The starting design is a nanobody of 122 residues, set against the helices of an arthropod protein, coiled-coil-helix-coiled-coil-helix domain-containing protein 7. Target and binder are modeled together by computer, so every structure and binding outcome here is a prediction, not a measurement.

Target sequence: MSVTRESLRNSKELENNPCLKEQKLSFKCLDHNAYDAEKCEVFFQNYKNCKDFWSKVQKDRRRAGKTPLLPPLSERDAIKAEYMKTKPNQ

Starting nanobody, numbered sequentially along the chain: QVQLQESGGGLVQAGGSLRLSCAVSGSGIIVIEMDWYRQAPGKQRELVASLDLFGSATYADSVKGRFTITRDNAKNTVYLQMNSLKPEDTAVYYCHADLIPLGVGGFLLDYWGQGTQVTVSS

Backbone model:
């Protein structure tokens, strides 16, 4: 089942896993390609980038004394947007 | 700088058809999923149709059999063919996309278009 913004169950999962879409995309690619991992490397890298990003956000919040360490859903879009401002090719 | 631009809206009589387009501008991107939402006056925004990069499409019950979502991956463009239009389909239609901009290390982001007005007269 695709992740949807309207699913209440998916909303609770997303609250605890900020990379839920990236994770599901990786599995969907494997299912579509008969589990040929080489065809799905871009999606694995995307999932890793997502995990690394949120890990850094949590480390920065710990250093700043902020709680919860994983930001609430309502703040995540703004945090991602701020990150995109600092990318060199934007 | 990824941008989504809708086009094809307008005024049409009930029973008529319109084709909406949404083009994603930007190079070095992978478009994962493209969606159409709509918002009628006084109502909440609702999902109308969704299409992922593997060809899986979903539709709201209210539009099944009348609307068809398709995409042209070479142009990063999604289309919504709307047939047998009803006054209840009157709304601002918004394009939405999940995509990965590859030139900056790959990071799944979502973007919205500005919306295009569809008005169906009885």

All three binding loops take part. In CDR1, Ile30 rests on target Val42, and Ile32 on target Leu25 and Phe43. In CDR2, Asp52 forms a salt bridge with target Lys28, Leu53 touches target Phe43, and Phe54 covers target Lys28, Cys29 and His32. CDR3 pairs Asp98 with target Lys21 and extends to target Asn46, Phe53, Lys80, Tyr83, Met84 and Lys87. Each mutant is built on and compared with the reference, the best design so far, initially this one.

What does leucine in place of Phe54 do in CDR2? Predicted affinity is about the same. Leucine keeps target Lys28 and His32 but loses Cys29. The pose shifts, bringing binder Phe107 against target Asn49 and binder Tyr111 against target Met84, which may offset the loss.

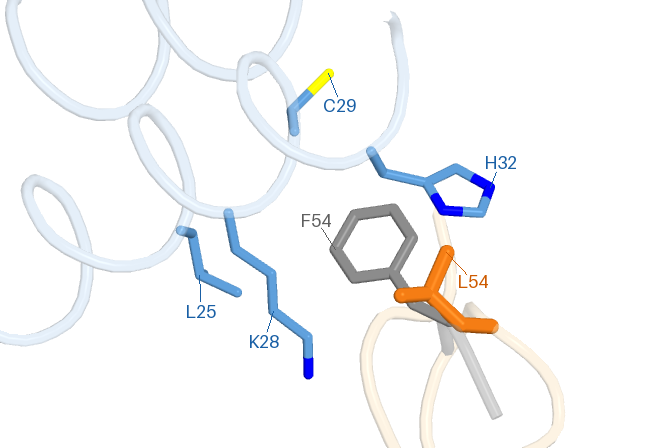
Leucine in place of Phe54 near target Leu25, Lys28, Cys29 and His32, with the old side chain gray, the new one orange and target residues blue. The close-ups each come from a single predicted structure, whose polar contacts are dashed; the text goes by what most predictions agree on, which may be fewer bonds.

How does histidine in place of Gly106, in CDR3, fare? The calculation has no clear preference. Glycine only grazes target Asn46 and Asn49, whereas histidine, in a shifted pose, lies against target Gln45 and hydrogen-bonds through its backbone to Asn49. There is evidently room for a ring, though this one brings no net gain.

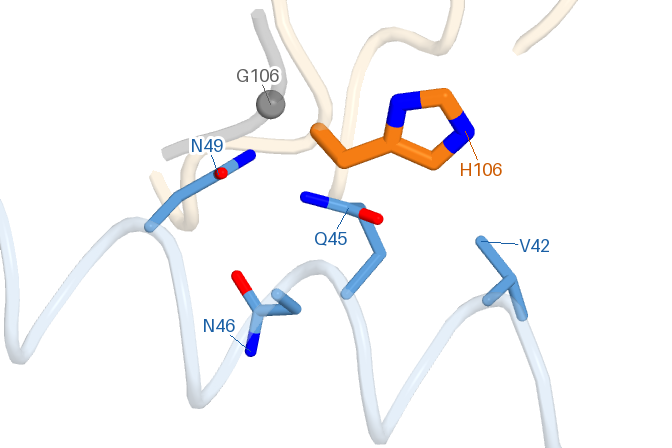
Histidine in place of Gly106, with target Val42, Gln45, Asn46 and Asn49.

What follows from aspartate in place of Thr58 together with leucine in place of Val104? The pair is computed to be neutral. Binder position 58, in CDR2, makes no lasting contact either way. In CDR3, valine leans on target Lys87 and forms a backbone hydrogen bond to it, while leucine only brushes it.

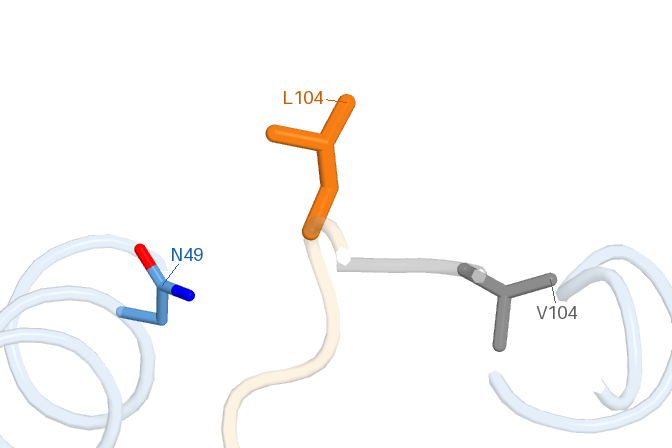
Leucine in place of Val104 near target Asn49, with the old binder overlaid on the new pose.

And arginine in place of Phe54? Predicted binding hardly changes. Arginine retains only target His32, and the salt bridge from binder Asp52 to target Lys28 disappears, as does binder Leu53's contact with target Phe43. Binder Phe107 exchanges target Lys80 for Asn46 and Asn49. The contacts do not explain why these losses cost so little.

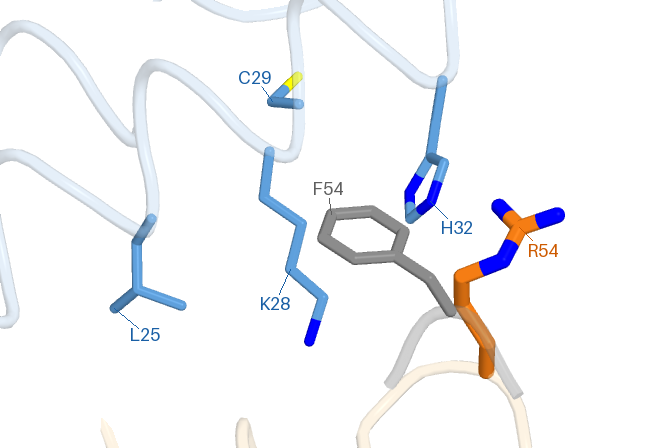
Arginine in place of Phe54, with target Leu25, Lys28, Cys29 and His32.

What if leucine in place of Val104 is combined with histidine in place of Gly106? The combination is neither favored nor disfavored by the calculation. Leucine lets go of target Lys87, histidine meets target Gln45, and binder Leu108 gains a backbone hydrogen bond to target Lys80. Gains and losses appear to balance.

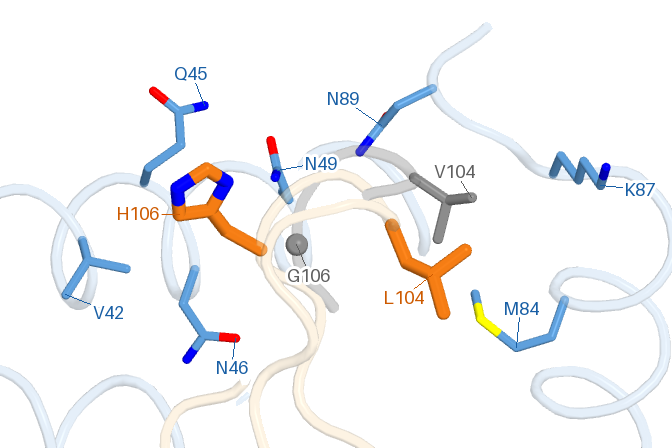
Leucine in place of Val104 and histidine in place of Gly106, with target Gln45, Asn46, Asn49 and Lys87.

What is the effect of aspartate in place of Phe107, in CDR3? It is predicted to impair binding. Phenylalanine nestles among target Phe53, Tyr83 and Lys80, while the mutant cannot be placed reliably on the target. A short, charged side chain probably suits this largely nonpolar pocket poorly, because it must shed water without replacing the ring's packing.

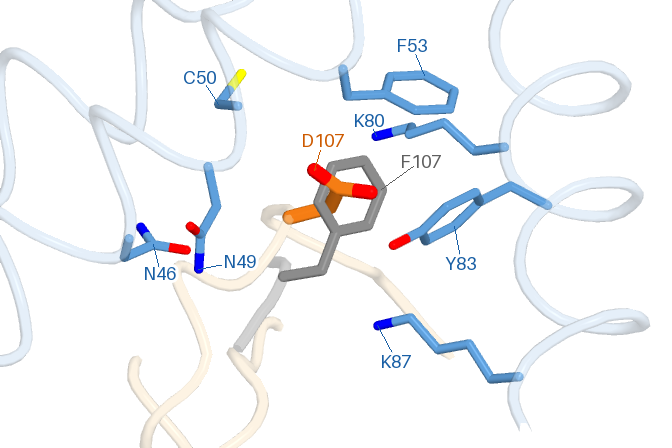
Aspartate in place of Phe107, overlaid on the reference pose, with target Phe53, Lys80 and Tyr83.

How does leucine in place of Val104 behave alone? Predicted affinity holds steady. Valine's packing and backbone hydrogen bond with target Lys87 give way to a glancing touch, suggesting that this contact contributes little.

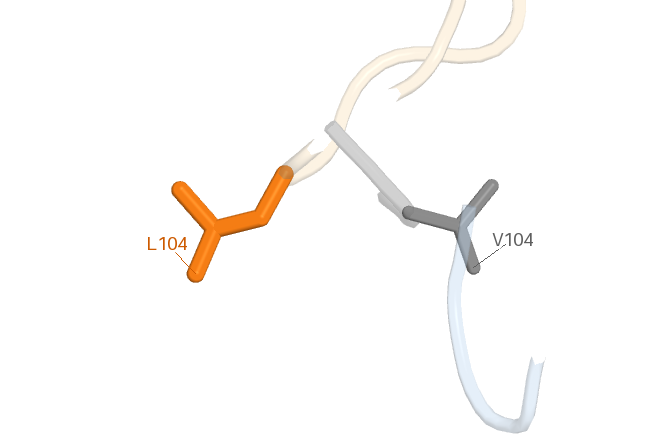
Leucine in place of Val104, with the old binder overlaid on the new pose and no target residue near enough to draw.

What about serine in place of Ile100, also in CDR3? The computed stability of the complex is much the same. Isoleucine packs against target Asn46, and serine hydrogen-bonds to it instead. An asparagine amide offers both kinds of contact, so the exchange may be roughly even.

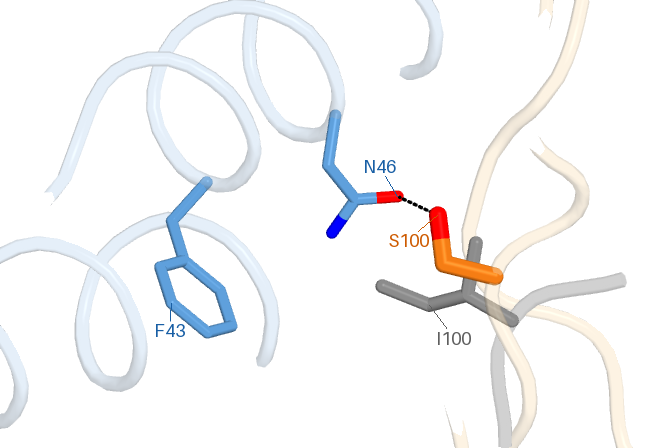
Serine in place of Ile100, with target Phe43 and Asn46.

How does the complex respond to aspartate in place of Leu108? This CDR3 mutation is computed to be unfavorable. Leucine lies against target Lys21, but the mutant yields no dependable pose. Although aspartate might seem a good partner for lysine, it removes nonpolar surface and may be repelled by nearby target Glu22 and Asp77.

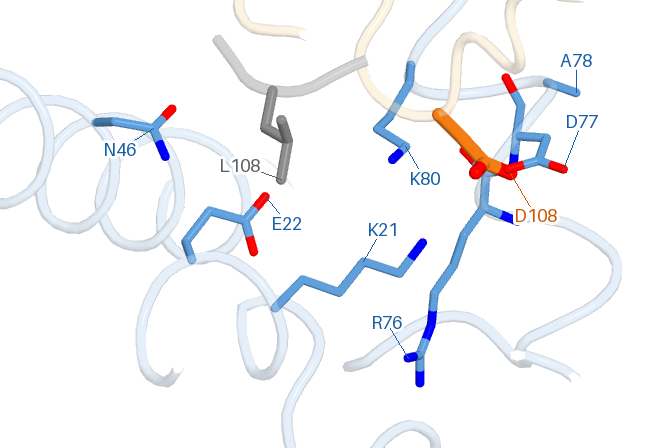
Aspartate in place of Leu108, overlaid on the reference pose, with target Lys21, Glu22, Asp77 and Lys80.

What comes of proline in place of Val104 along with tyrosine in place of Gly106? Predicted affinity increases, and this mutant becomes the reference. Proline scarcely reaches target Lys87. Tyrosine, going well beyond glycine's faint contacts, forms a backbone hydrogen bond to target Asn49, lies against target Asn89 and hydrogen-bonds to that residue's backbone. The ring may add useful surface while proline stiffens the loop, but neither is tested alone, so the credit belongs to the pair.

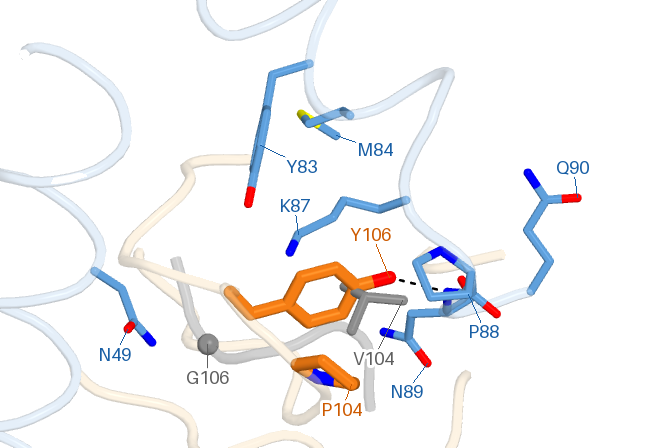
Proline in place of Val104 and tyrosine in place of Gly106, with target Asn49, Lys87 and Asn89.

What does asparagine in place of Phe107 do? It is predicted to destabilize the complex. In the reference, phenylalanine contacts target Asn49, Cys50, Phe53, Lys80 and Tyr83. Asparagine gives these up and merely skims target Asn46 as the pose moves. Since it is uncharged, the trouble it shares with aspartate is probably being small and polar.

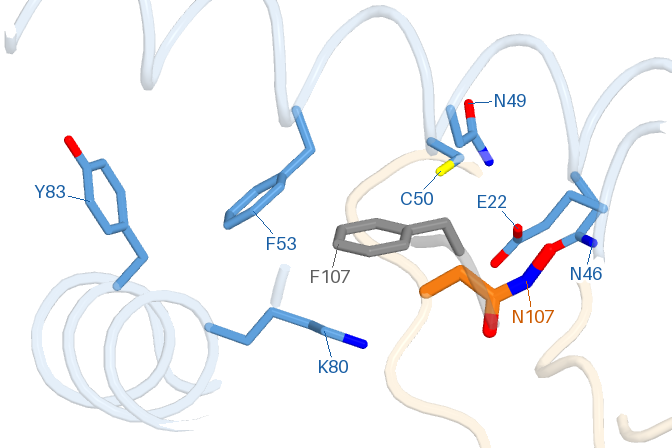
Asparagine in place of Phe107, with target Asn46, Asn49, Cys50, Phe53, Lys80 and Tyr83.

How does asparagine in place of Ile100 fare alongside tyrosine in place of Gly105? The pair is strongly disfavored by the calculation, and no trustworthy pose emerges. In the reference, isoleucine rests on target Phe43 and Asn46, and glycine lies just within reach of target Asn49, Tyr83 and Lys87. Lost packing, crowding by the new ring or altered loop shape could be responsible, and the mutations cannot be judged separately.

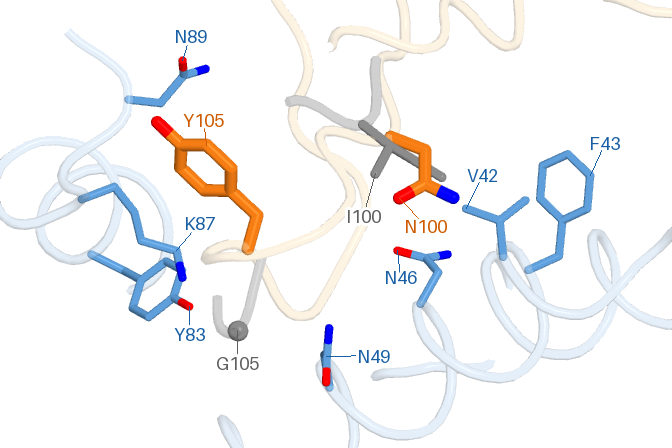
Asparagine in place of Ile100 and tyrosine in place of Gly105, overlaid on the reference pose, with target Phe43, Asn46, Asn49, Tyr83 and Lys87.

What happens in CDR1 with glutamate in place of Ile32? The calculation rates it level with the reference. Glutamate keeps target Leu25 but loses Phe43, which binder Phe54 now touches. That rearrangement may compensate, and glutamate's methylene groups can still offer some nonpolar contact.

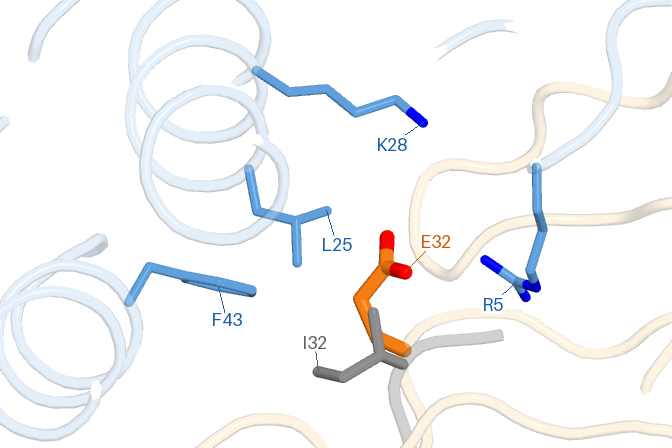
Glutamate in place of Ile32, with target Arg5, Leu25, Lys28 and Phe43.

And aspartate in place of Gly105? Predicted affinity is essentially unchanged. Where glycine makes only marginal contact, aspartate hydrogen-bonds to target Tyr83 and presses against Lys87. Binder Phe107 meanwhile loses target Cys50, perhaps canceling the benefit.

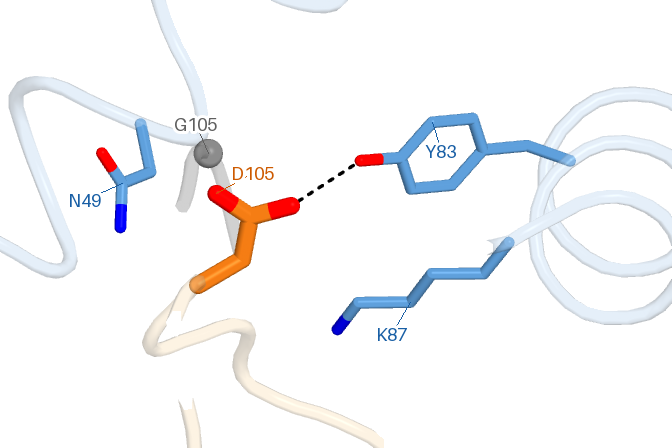
Aspartate in place of Gly105, with target Asn49, Tyr83 and Lys87.

What is the result of tyrosine in place of Leu109, in CDR3? It is predicted to improve binding and is carried forward into the reference. Leucine touches only target Met84, while tyrosine spreads across target Lys80, Ala81 and Met84. The broad ring plausibly covers more of the helix's nonpolar surface, including the hydrocarbon stem of the lysine.

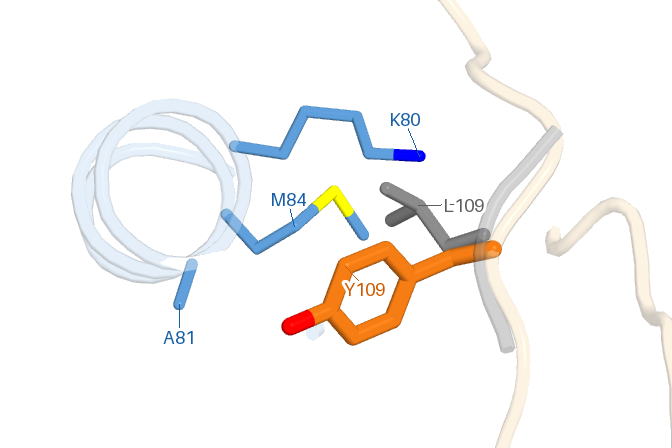
Tyrosine in place of Leu109, with target Lys80, Ala81 and Met84.

How does lysine in place of Pro101 affect the complex? Predicted affinity decreases. Neither residue holds a steady contact with the target here, yet binder Phe107 loses target Tyr83, and binder Tyr109 loses target Lys80 and Ala81. Proline may act indirectly, shaping CDR3 so that those side chains sit well.

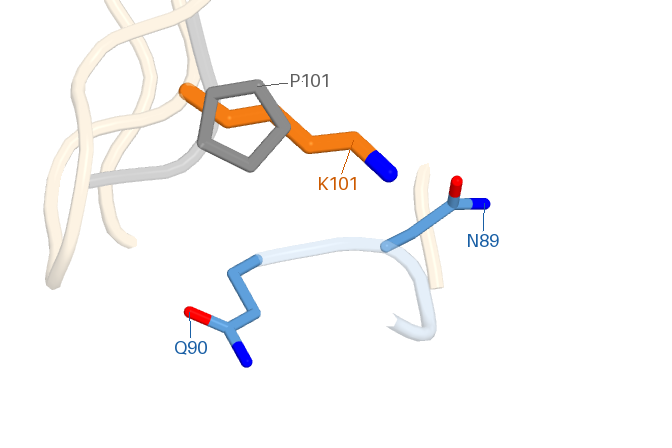
Lysine in place of Pro101, with target Asn89 and Gln90.

What about leucine in place of Phe107? The mutation is predicted to stabilize the complex, and the reference adopts it. Leucine retains target Cys50, Phe53, Lys80 and Tyr83, and trades Met84 for Asn49. Taken with the aspartate and asparagine mutants, this suggests that the pocket needs a hydrophobic occupant, and that a branched chain may fit it better than a flat ring.

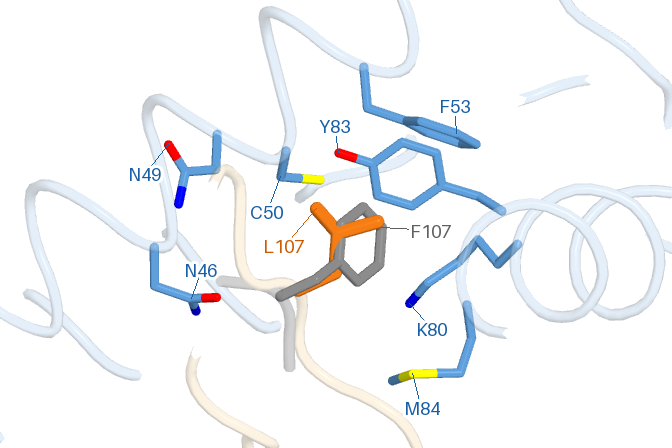
Leucine in place of Phe107, with target Asn49, Cys50, Phe53, Lys80, Tyr83 and Met84.

The best design overall carries Pro104, Tyr106, Leu107 and Tyr109. Its predicted binding is far better than that of the starting design, and its interface is modeled with confidence.

Final sequence: QVQLQESGGGLVQAGGSLRLSCAVSGSGIIVIEMDWYRQAPGKQRELVASLDLFGSATYADSVKGRFTITRDNAKNTVYLQMNSLKPEDTAVYYCHADLIPLGPGYLLYDYWGQGTQVTVSS

In this model, binder Tyr106 lies along target Val42, Gln45 and Asn46 instead of Asn89, hydrogen-bonding to the Val42 backbone and keeping its bond to Asn49. Binder Leu108 and Tyr109 both hydrogen-bond to target Lys80, while binder Asp110 sits near the like charge of target Asp77.

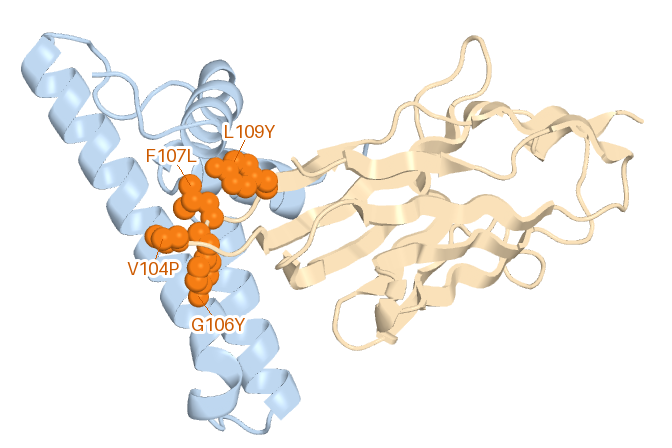
The whole final complex, with the target pale blue, the binder pale orange and side chains that differ from the start as orange spheres.

The predictions favor a binder that grips this target through nonpolar and aromatic side chains in CDR3. Binder position 107 needs a hydrophobic residue, preferably leucine among those tried, for the pocket lined by target Cys50, Phe53, Lys80 and Tyr83. They also favor tyrosine at 109 over target Lys80 and Met84, leucine at 108, proline at 101, and Pro104 with Tyr106 as a pair. The salt bridges from binder Asp52 to target Lys28 and from binder Asp98 to target Lys21 persist, though neither is tested directly. Binder positions 32 and 54 tolerate the substitutions tried, as do 100 with serine and 105 with aspartate. The calculation disfavors small polar residues at 107, aspartate at 108, lysine at 101 and, most strongly, Asn100 combined with Tyr105.